Fitting a minibinder to 7,8-dihydroneopterin aldolase

This site on 7,8-dihydroneopterin aldolase from Halothiobacillus poses a mixed chemical problem. A strand offers backbone groups for hydrogen bonding, while nearby helices present alanines and larger nonpolar side chains among charged residues. A binder has to cover nonpolar surface without stripping water from polar groups that it cannot pair.

Target sequence: MSAKLSTADDWDWIVIDQLEFDAIIGIYPHEREQVQPLRVDLRLGVEPIHAAVQSDDISTTVDYQRVCETVMALAQSGQFNLVETLAQRCADALFAAFPIQAIQLSVSKPLALPYTRGVGVEIFRRRPVVEFEL

Starting 71-residue minibinder: SRYRIPVPSARAREIIQDFVREAAKAKTMAEVEAAVAKLLRALSKENVSKEYMKEVNTIIDTFREHIRRQQ

This is the structural model for those sequences.
């Protein structure tokens, strides 16, 4: 009956840097009417990658192309007001659709303010846990 | 004792990926609900946990809310 949770010390991380695409996001009138660039960075915590190393087979790891497609589909269809909402919905979908234990995710609007290099949110989420007594 | 909600089977994960792709293209609530019906029918064959279904319902509601905001 060892249902112990793995921790960050046990995980390997799949990296997706600077996924860029246009989407409707934000609350200002011009943001609701025109797409703007979004930049997404992802770190996906997985159980150690031993099977992928032994098999050298895509079916034994997370398909990062499909991860990117999922994120873009949500962002471009959702027309969210807040980057925080988009970030949380991406995490929700990625946990359901991929074999990941944790997600570090940042979403930024690099052109939203002229005096910054971008504004946005960064979140960390662990796959939900269920508490029970033995 | 605690445990993480089980990583879904490869087939269940594919079903979710397909749903997101389909629902992202939906322009009406009827289209979203058609995608939802297909999703739920496919998942019923996969013996998924109640905990996993809560995650799935959250995703479904995301697309329902998007359509509601545009009406």
């Amino acid at each position: 009956m060892s249902a112990k949770l793995s921790t960050a010390d046990d995980w390997d991380w799949i990296v997706i840097d600077q996924l860029e695409f246009d989407a409707i996001i934000g609350i200002y009138p011009h943001e609701r009417e025109q797409v703007q660039p979004l930049r997404v960075d992802l770190r996906l915590g997985v159980e150690p990658i031993h099977a992928a190393v032994q098999s050298d087979d895509i079916s034994t790891t997370v398909d990062y192309q499909r991860v990117c497609e999922t994120v873009m589909a949500l962002a471009q269809s959702g027309q969210f007001n807040l980057v925080e909402t988009l970030a949380q919905r991406c995490a929700d979908a990625l946990f359901a659709a991929f074999p990941i234990q944790a997600i570090q995710l940042s979403v930024s609007k690099p052109l939203a303010l002229p005096y910054t290099r971008g504004v946005g949110v960064e979140i960390f989420r662990r796959r939900p846990v269920v508490e029970f007594e033995l | 004792s605690r445990y993480r909600i089980p990583v879904p089977s490869a087939r269940a994960r594919e079903i979710i990926q397909d749903f997101v792709r389909e629902a992202a293209k939906a322009k009406t609530m009827a289209e979203v609900e058609a995608a939802v019906a297909k999703l739920l029918r496919a998942l019923s064959k996969e013996n998924v946990s109640k905990e996993y279904m809560k995650e799935v319902n959250t995703i479904i509601d995301t697309f329902r809310e998007h359509i509601r905001r545009q009406q």

All structures and binding outcomes here come from computation, not experiment.

At the start, the binder's first strand pairs with the backbone of target Val130 and Phe132, and its first and third helices lie against the target's helices. Every edit is to the binder, and each trial is compared with the parent, the best design so far.

1. Pro8Val, Tyr52Asp and Thr62Leu make predicted affinity much lower. Binder Tyr52 rests on target Ala96 and hydrogen-bonds to its backbone, whereas aspartate finds no lasting partner. The binder docks differently, with position 62 moving from target Phe80 and Arg89 to Phe132. No single edit can be blamed.

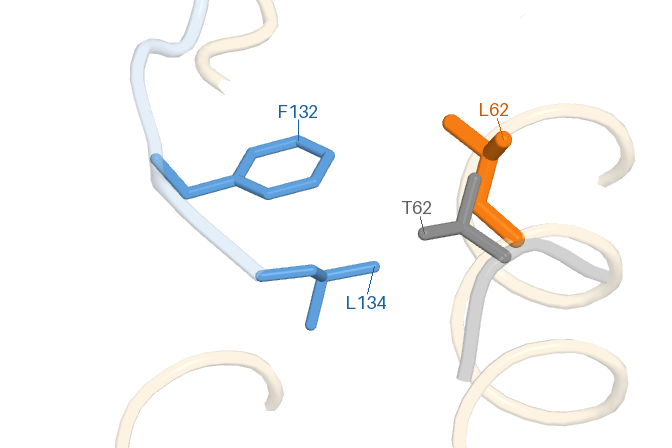
Thr62Leu near target Phe132 and Leu134, with the old binder overlaid on the new pose (old side chain gray, new one orange, target residues blue). Dashes in these pictures mark polar contacts in a single prediction; some don't hold up in repeat predictions, and the text doesn't count them.

2. With Tyr3Phe, Ile5Asp and Arg69Glu, the modelled interface deteriorates sharply. Backbone pairing with target Pro128 and Val130 survives, but binder position 3 leaves target Phe132 and position 5 stops packing against Pro128. Glutamate, unable to donate hydrogen bonds as arginine does, loses the backbone of target Gly78 and Gln79.

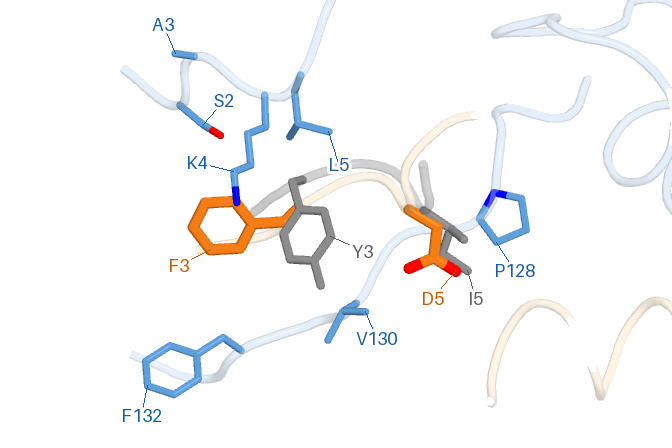
Tyr3Phe and Ile5Asp with target residues including Lys4, Pro128, Val130 and Phe132.

3. Ser1Val, Tyr3Val and Arg13Trp are predicted to be very damaging. The binder's strand slips in register, pairing with target Phe132 and Leu134 instead of Val130 and Phe132. In this new pose, binder position 13 trades target Ala97, Phe98 and Pro99 for Val130.

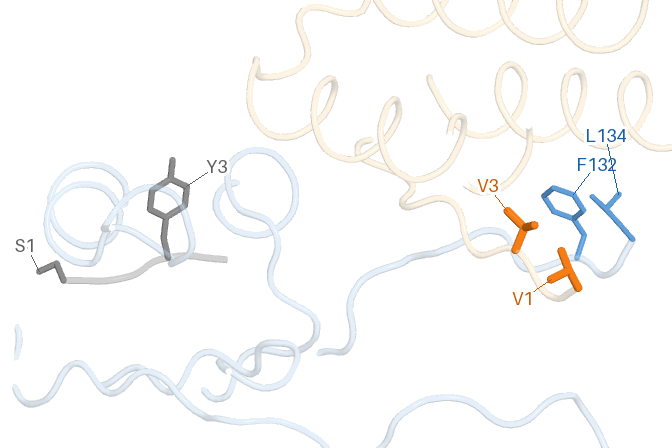
Tyr3Val and Ser1Val near target Phe132 and Leu134, with the old binder overlaid on the new pose.

4. Arg13Lys alone gives far lower predicted affinity. The arginine lies across target Ala97, Phe98 and Pro99, while the lysine variant cannot be placed reliably. Both are positive, so arginine's reach and flat guanidinium group probably matter beyond its charge.

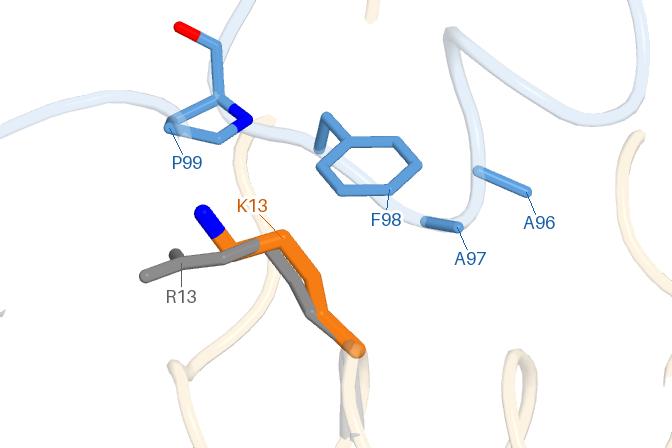
Arg13Lys overlaid on the parent's pose, beside target Ala96, Ala97, Phe98 and Pro99.

5. After Arg2His, Ile16Tyr and His66Ser, the modelled interface deteriorates. Histidine keeps arginine's packing but loses its salt bridge to target Glu131, and the small serine covers less of target Ser77 to Gln79. The tyrosine adds contact with target Ala93 and Ala96, apparently without compensating.

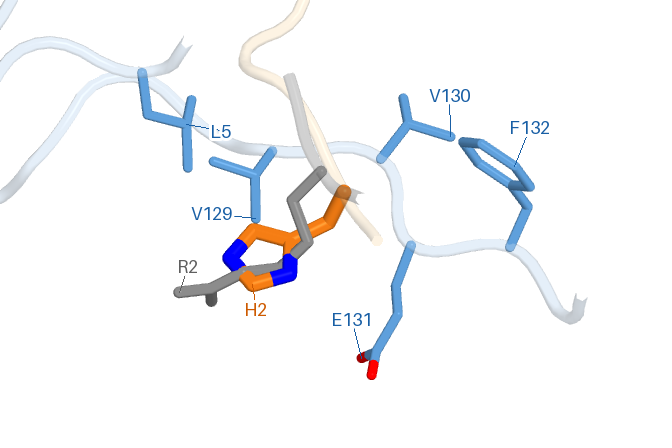
Arg2His beside target Leu5 and Val129 through Phe132.

6. Ile16Phe, Gln17Phe and Thr58Phe lower predicted affinity greatly. Binder Phe16 spreads over target Ala93, Ala96 and Ala97, but binder Phe58 finds no stable contact. Position 17 gives up hydrogen bonds to target Arg66 and Ala97 and sets its ring against Arg66 and Glu69, perhaps too polar a setting.

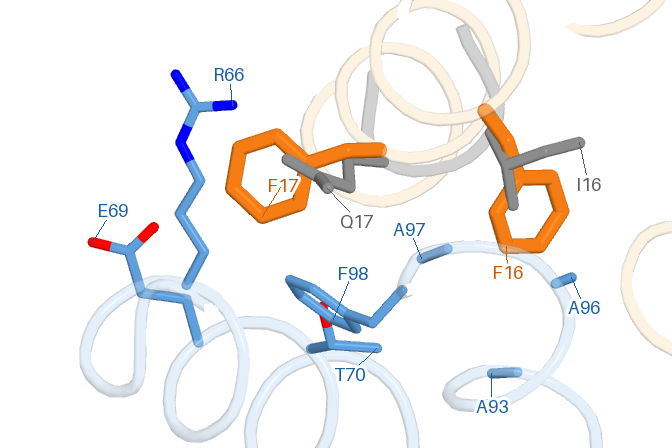
Gln17Phe and Ile16Phe with target residues including Arg66, Glu69, Ala93, Ala96 and Ala97.

7. Tyr52Asp by itself is predicted to be severely damaging. The packing and backbone hydrogen bond at target Ala96 dwindle to a glancing contact, and the pose changes. A short carboxylate probably suits this nonpolar patch poorly, and could be enough to explain trial 1.

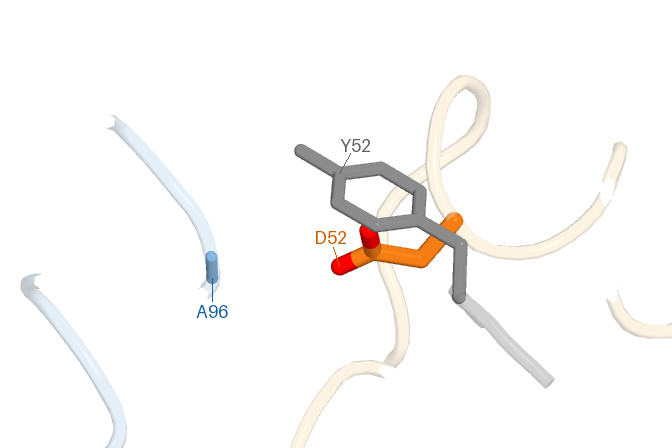
Tyr52Asp beside target Ala96.

8. With Ile16Val, Gln17Leu and Ile59Val, the modelled interface improves, and this design becomes the parent. Leucine forgoes glutamine's hydrogen bonds and nestles against target Ala97 and Phe98. Binder Val16 touches target Ala96, and binder Val59 stays on target Ala93. Binder Glu14 and Glu65 gain salt bridges to target Arg66 and Arg89, respectively. Compact nonpolar side chains may seat the helices better, though the credit cannot be divided.

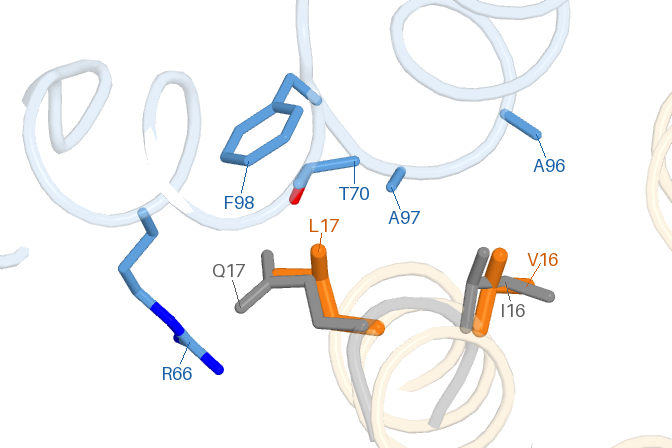
Gln17Leu and Ile16Val with target Arg66, Thr70, Ala96, Ala97 and Phe98.

9. Val7Thr leaves predicted affinity about level, so the parent stays. The more polar threonine loses valine's contact with target Pro99 and Arg127, and binder Glu65 loses its salt bridge. The contacts do not explain why this costs so little.

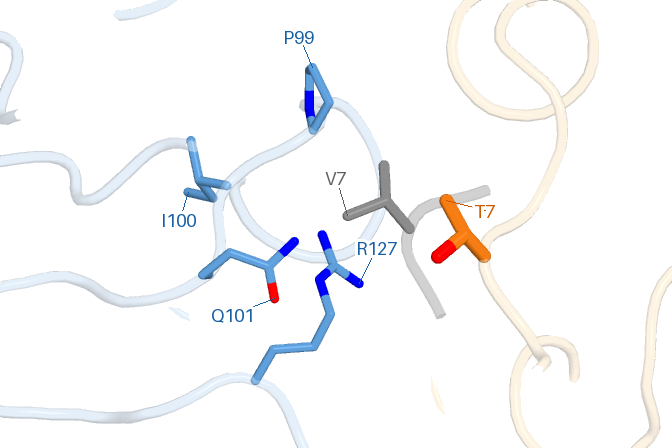
Val7Thr near target Pro99, Ile100, Gln101 and Arg127.

10. Arg13Trp, Ala24Asp and Glu65Asp cause a large deterioration of the modelled interface. The binder repositions, with tryptophan again on target Val130. Position 24 leaves target Ala73 and only grazes Leu134, while the shortened acid at 65 no longer pairs with target Arg89.

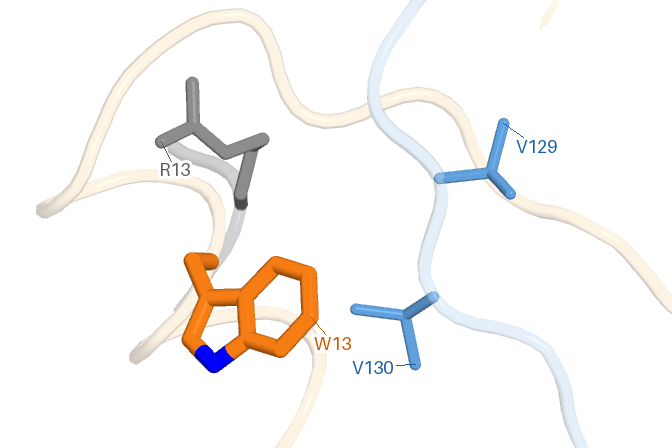
Arg13Trp near target Val129 and Val130, with the old binder overlaid on the new pose.

11. For Ala24Lys, predicted affinity is far lower. Alanine sits against target Ala73, whereas lysine hydrogen-bonds to the backbone of target Glu133 in a different pose. The original close approach probably cannot accommodate a larger, charged residue, which also fits the aspartate in trial 10.

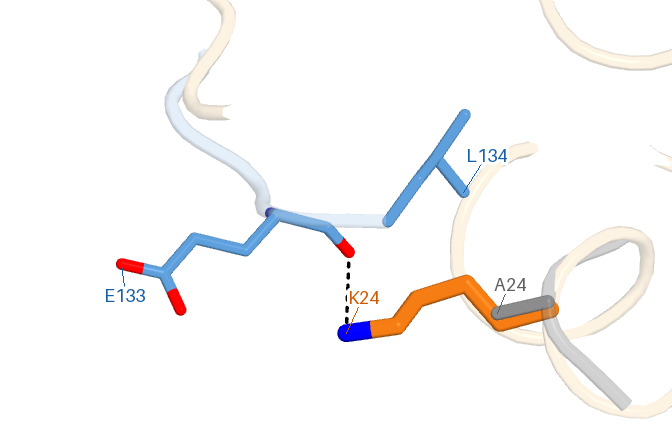
Ala24Lys near target Glu133 and Leu134, with the old binder overlaid on the new pose.

12. Arg4Glu, Arg21Lys and Val59Ile are predicted to be damaging. Glutamate turns a like-charge encounter with target Arg126 into a salt bridge, but sheds arginine's packing against target Leu5, Arg127 and Val129. Binder Lys21 has no persistent partner, and binder Ile59 adds contact with target Asp92. Better charge matching does not guarantee a gain, and the responsible edit is unclear.

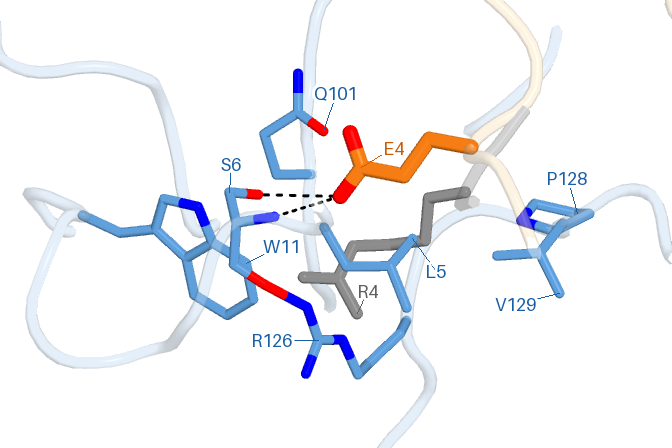
Arg4Glu with target residues including Leu5, Ser6, Arg126 and Val129.

13. Glu55Leu gives higher predicted affinity and is carried into the new parent. A salt bridge to target Arg127 gives way to packing against target Phe95 and Ala96. Burying this nonpolar surface is probably worth more than an ion pair that must compete with water.

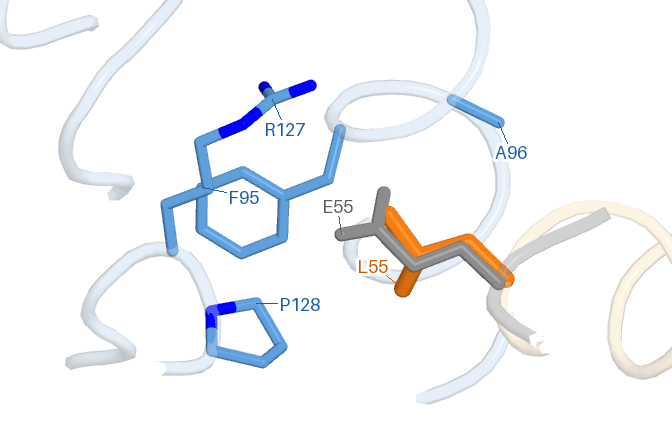
Glu55Leu with target Phe95, Ala96, Arg127 and Pro128.

14. With Ala24Lys, Val59Ile and Thr62Leu, the modelled interface deteriorates greatly. The binder slides: position 59 moves from target Ala93 to Ala73, position 62 from target Arg89 to Leu74, and the lysine merely brushes target Ser77. Given trial 11, the lysine is the likeliest cause.

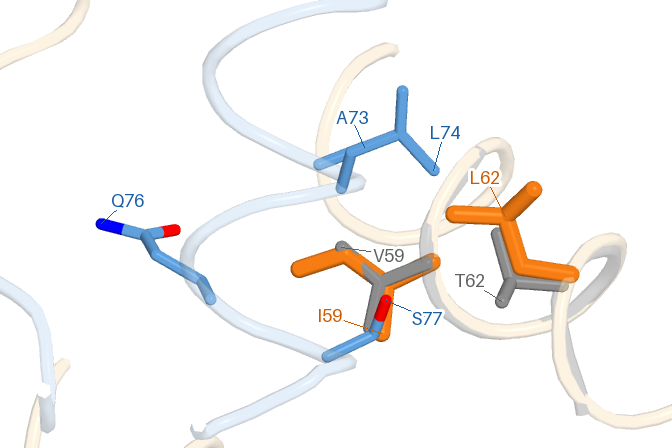
Thr62Leu and Val59Ile near target Ala73, Leu74, Gln76 and Ser77, with the old binder overlaid on the new pose.

15. Thr62Ile is predicted to be tolerated, with no clear gain, and is not kept. Isoleucine, branched at the same carbon as threonine, stays against target Arg89 and also reaches Leu74. The hydroxyl therefore seems dispensable.

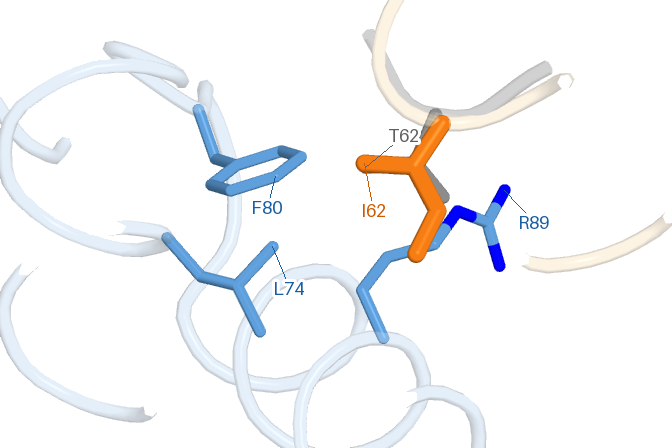
Thr62Ile with target Leu74, Phe80 and Arg89.

16. Ser1Lys, Arg2Lys and His66Leu leave predicted affinity essentially unchanged, and the parent stands. Binder position 1 keeps its backbone bond to target Phe132, position 2 touches target Glu131 without a salt bridge, and leucine still covers target Gly78 and Phe80. That bridge appears nonessential here.

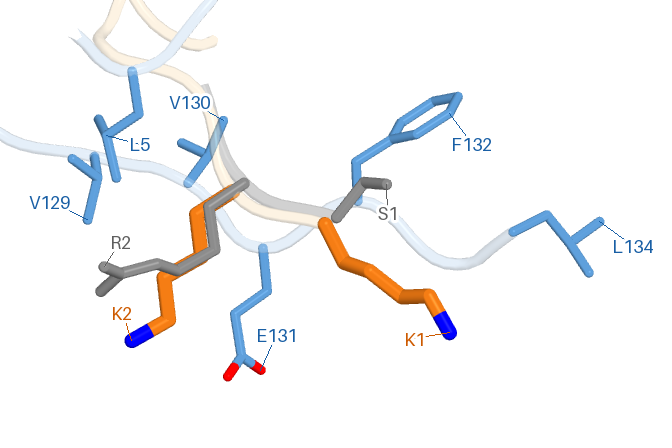
Arg2Lys and Ser1Lys with target residues including Leu5, Val129, Glu131 and Phe132.

17. Ser1Phe makes little difference to the modelled interface and is not retained. Both residues touch target Leu134 and pair with the backbone of target Phe132. Because that bond uses the main chain, side-chain identity may matter little.

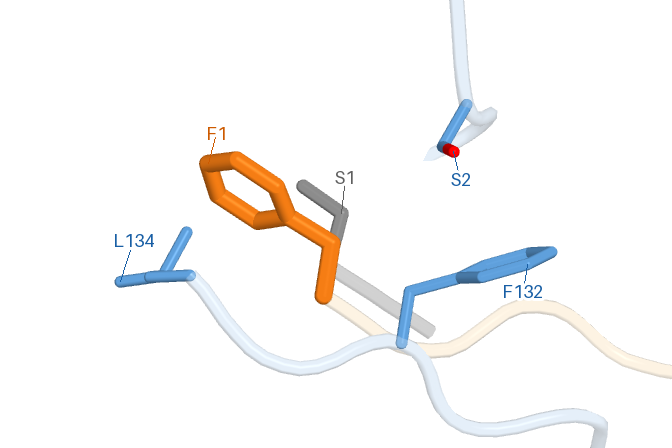
Ser1Phe near target Ser2, Phe132 and Leu134.

18. Arg2Lys, Arg4Glu and Thr62Ile are predicted to be neutral together, leaving the parent in place. Lysine loses the salt bridge to target Glu131, glutamate hydrogen-bonds to target Ser6 while touching Leu5 and Arg127, and isoleucine again reaches target Leu74. In this context, binder position 4 accepts a reversed charge.

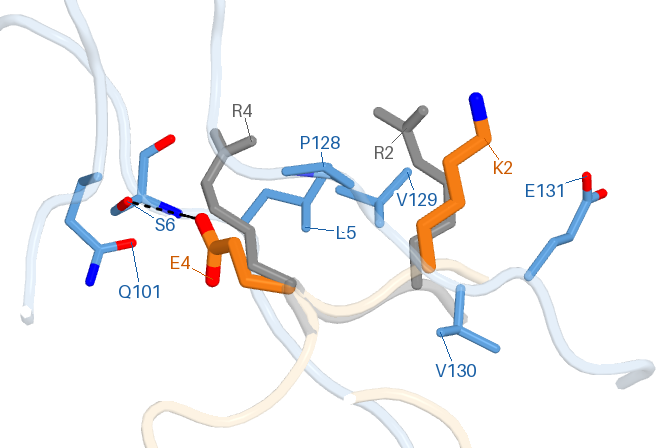
Arg4Glu and Arg2Lys with target residues including Leu5, Ser6, Val129 and Glu131.

19. Tyr3Trp lowers predicted affinity. The backbone bond to target Val130 holds, but the ring leaves target Val130 and Phe132 for Ser2 and Ala3 at the target's N-terminus. Binder Ser1 also stops packing against target Phe132. The indole is probably too bulky for tyrosine's place.

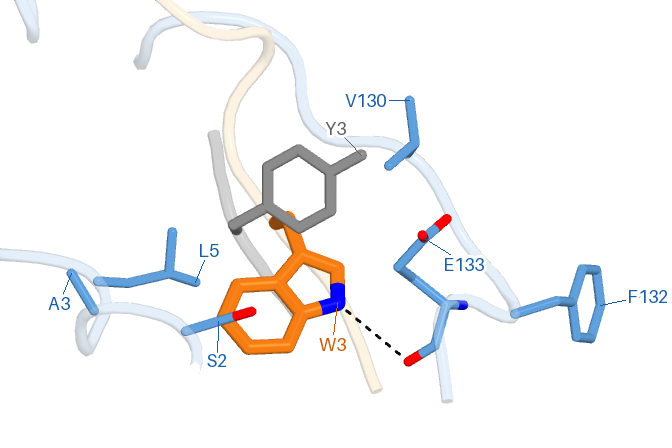
Tyr3Trp with target residues including Ser2, Ala3, Val130 and Phe132.

The best design comes from trial 13 and carries Ile16Val, Gln17Leu, Glu55Leu and Ile59Val. Its interface is modelled with confidence, and its predicted affinity is far higher than the starting design's.

Final sequence: SRYRIPVPSARAREIVLDFVREAAKAKTMAEVEAAVAKLLRALSKENVSKEYMKLVNTVIDTFREHIRRQQ

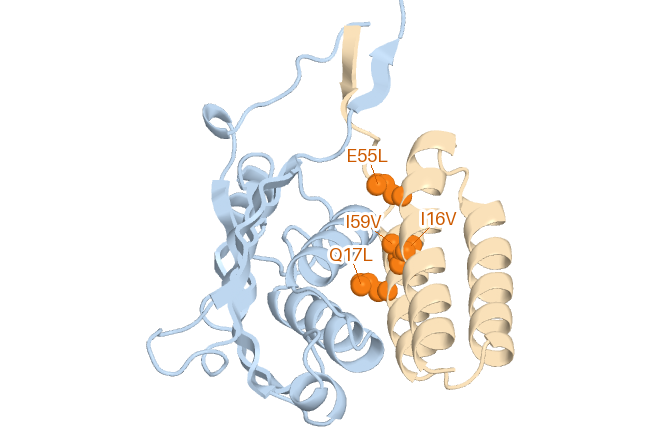
The final complex, with the target pale blue, the binder pale orange and side chains that differ from the start as orange spheres.

The predictions favor a binder whose strand pairs in register with target Val130 and Phe132 while its helices cover the target's nonpolar stretch from Ala93 to Pro99. Single edits give the clearest guidance on the binder: tyrosine at 3 against the target's strand, arginine at 13 across target Ala97 to Pro99, a small alanine at 24 opposite target Ala73, and tyrosine at 52 with leucine at 55 around target Ala96. Compact aliphatic residues at 16, 17 and 59 are favored as a group.

Binder positions 1, 7 and 62 allow some variation, as do 2, 4 and 66 in certain combinations. The predictions disfavor tryptophan at 3, lysine at 13 or 24, and aspartate at 52. Aromatics at 13, 16 and 17 also fare poorly, though they appear only alongside other edits. Overall, close nonpolar fit and preserved strand pairing seem to count for more in the modelled interface than any individual salt bridge.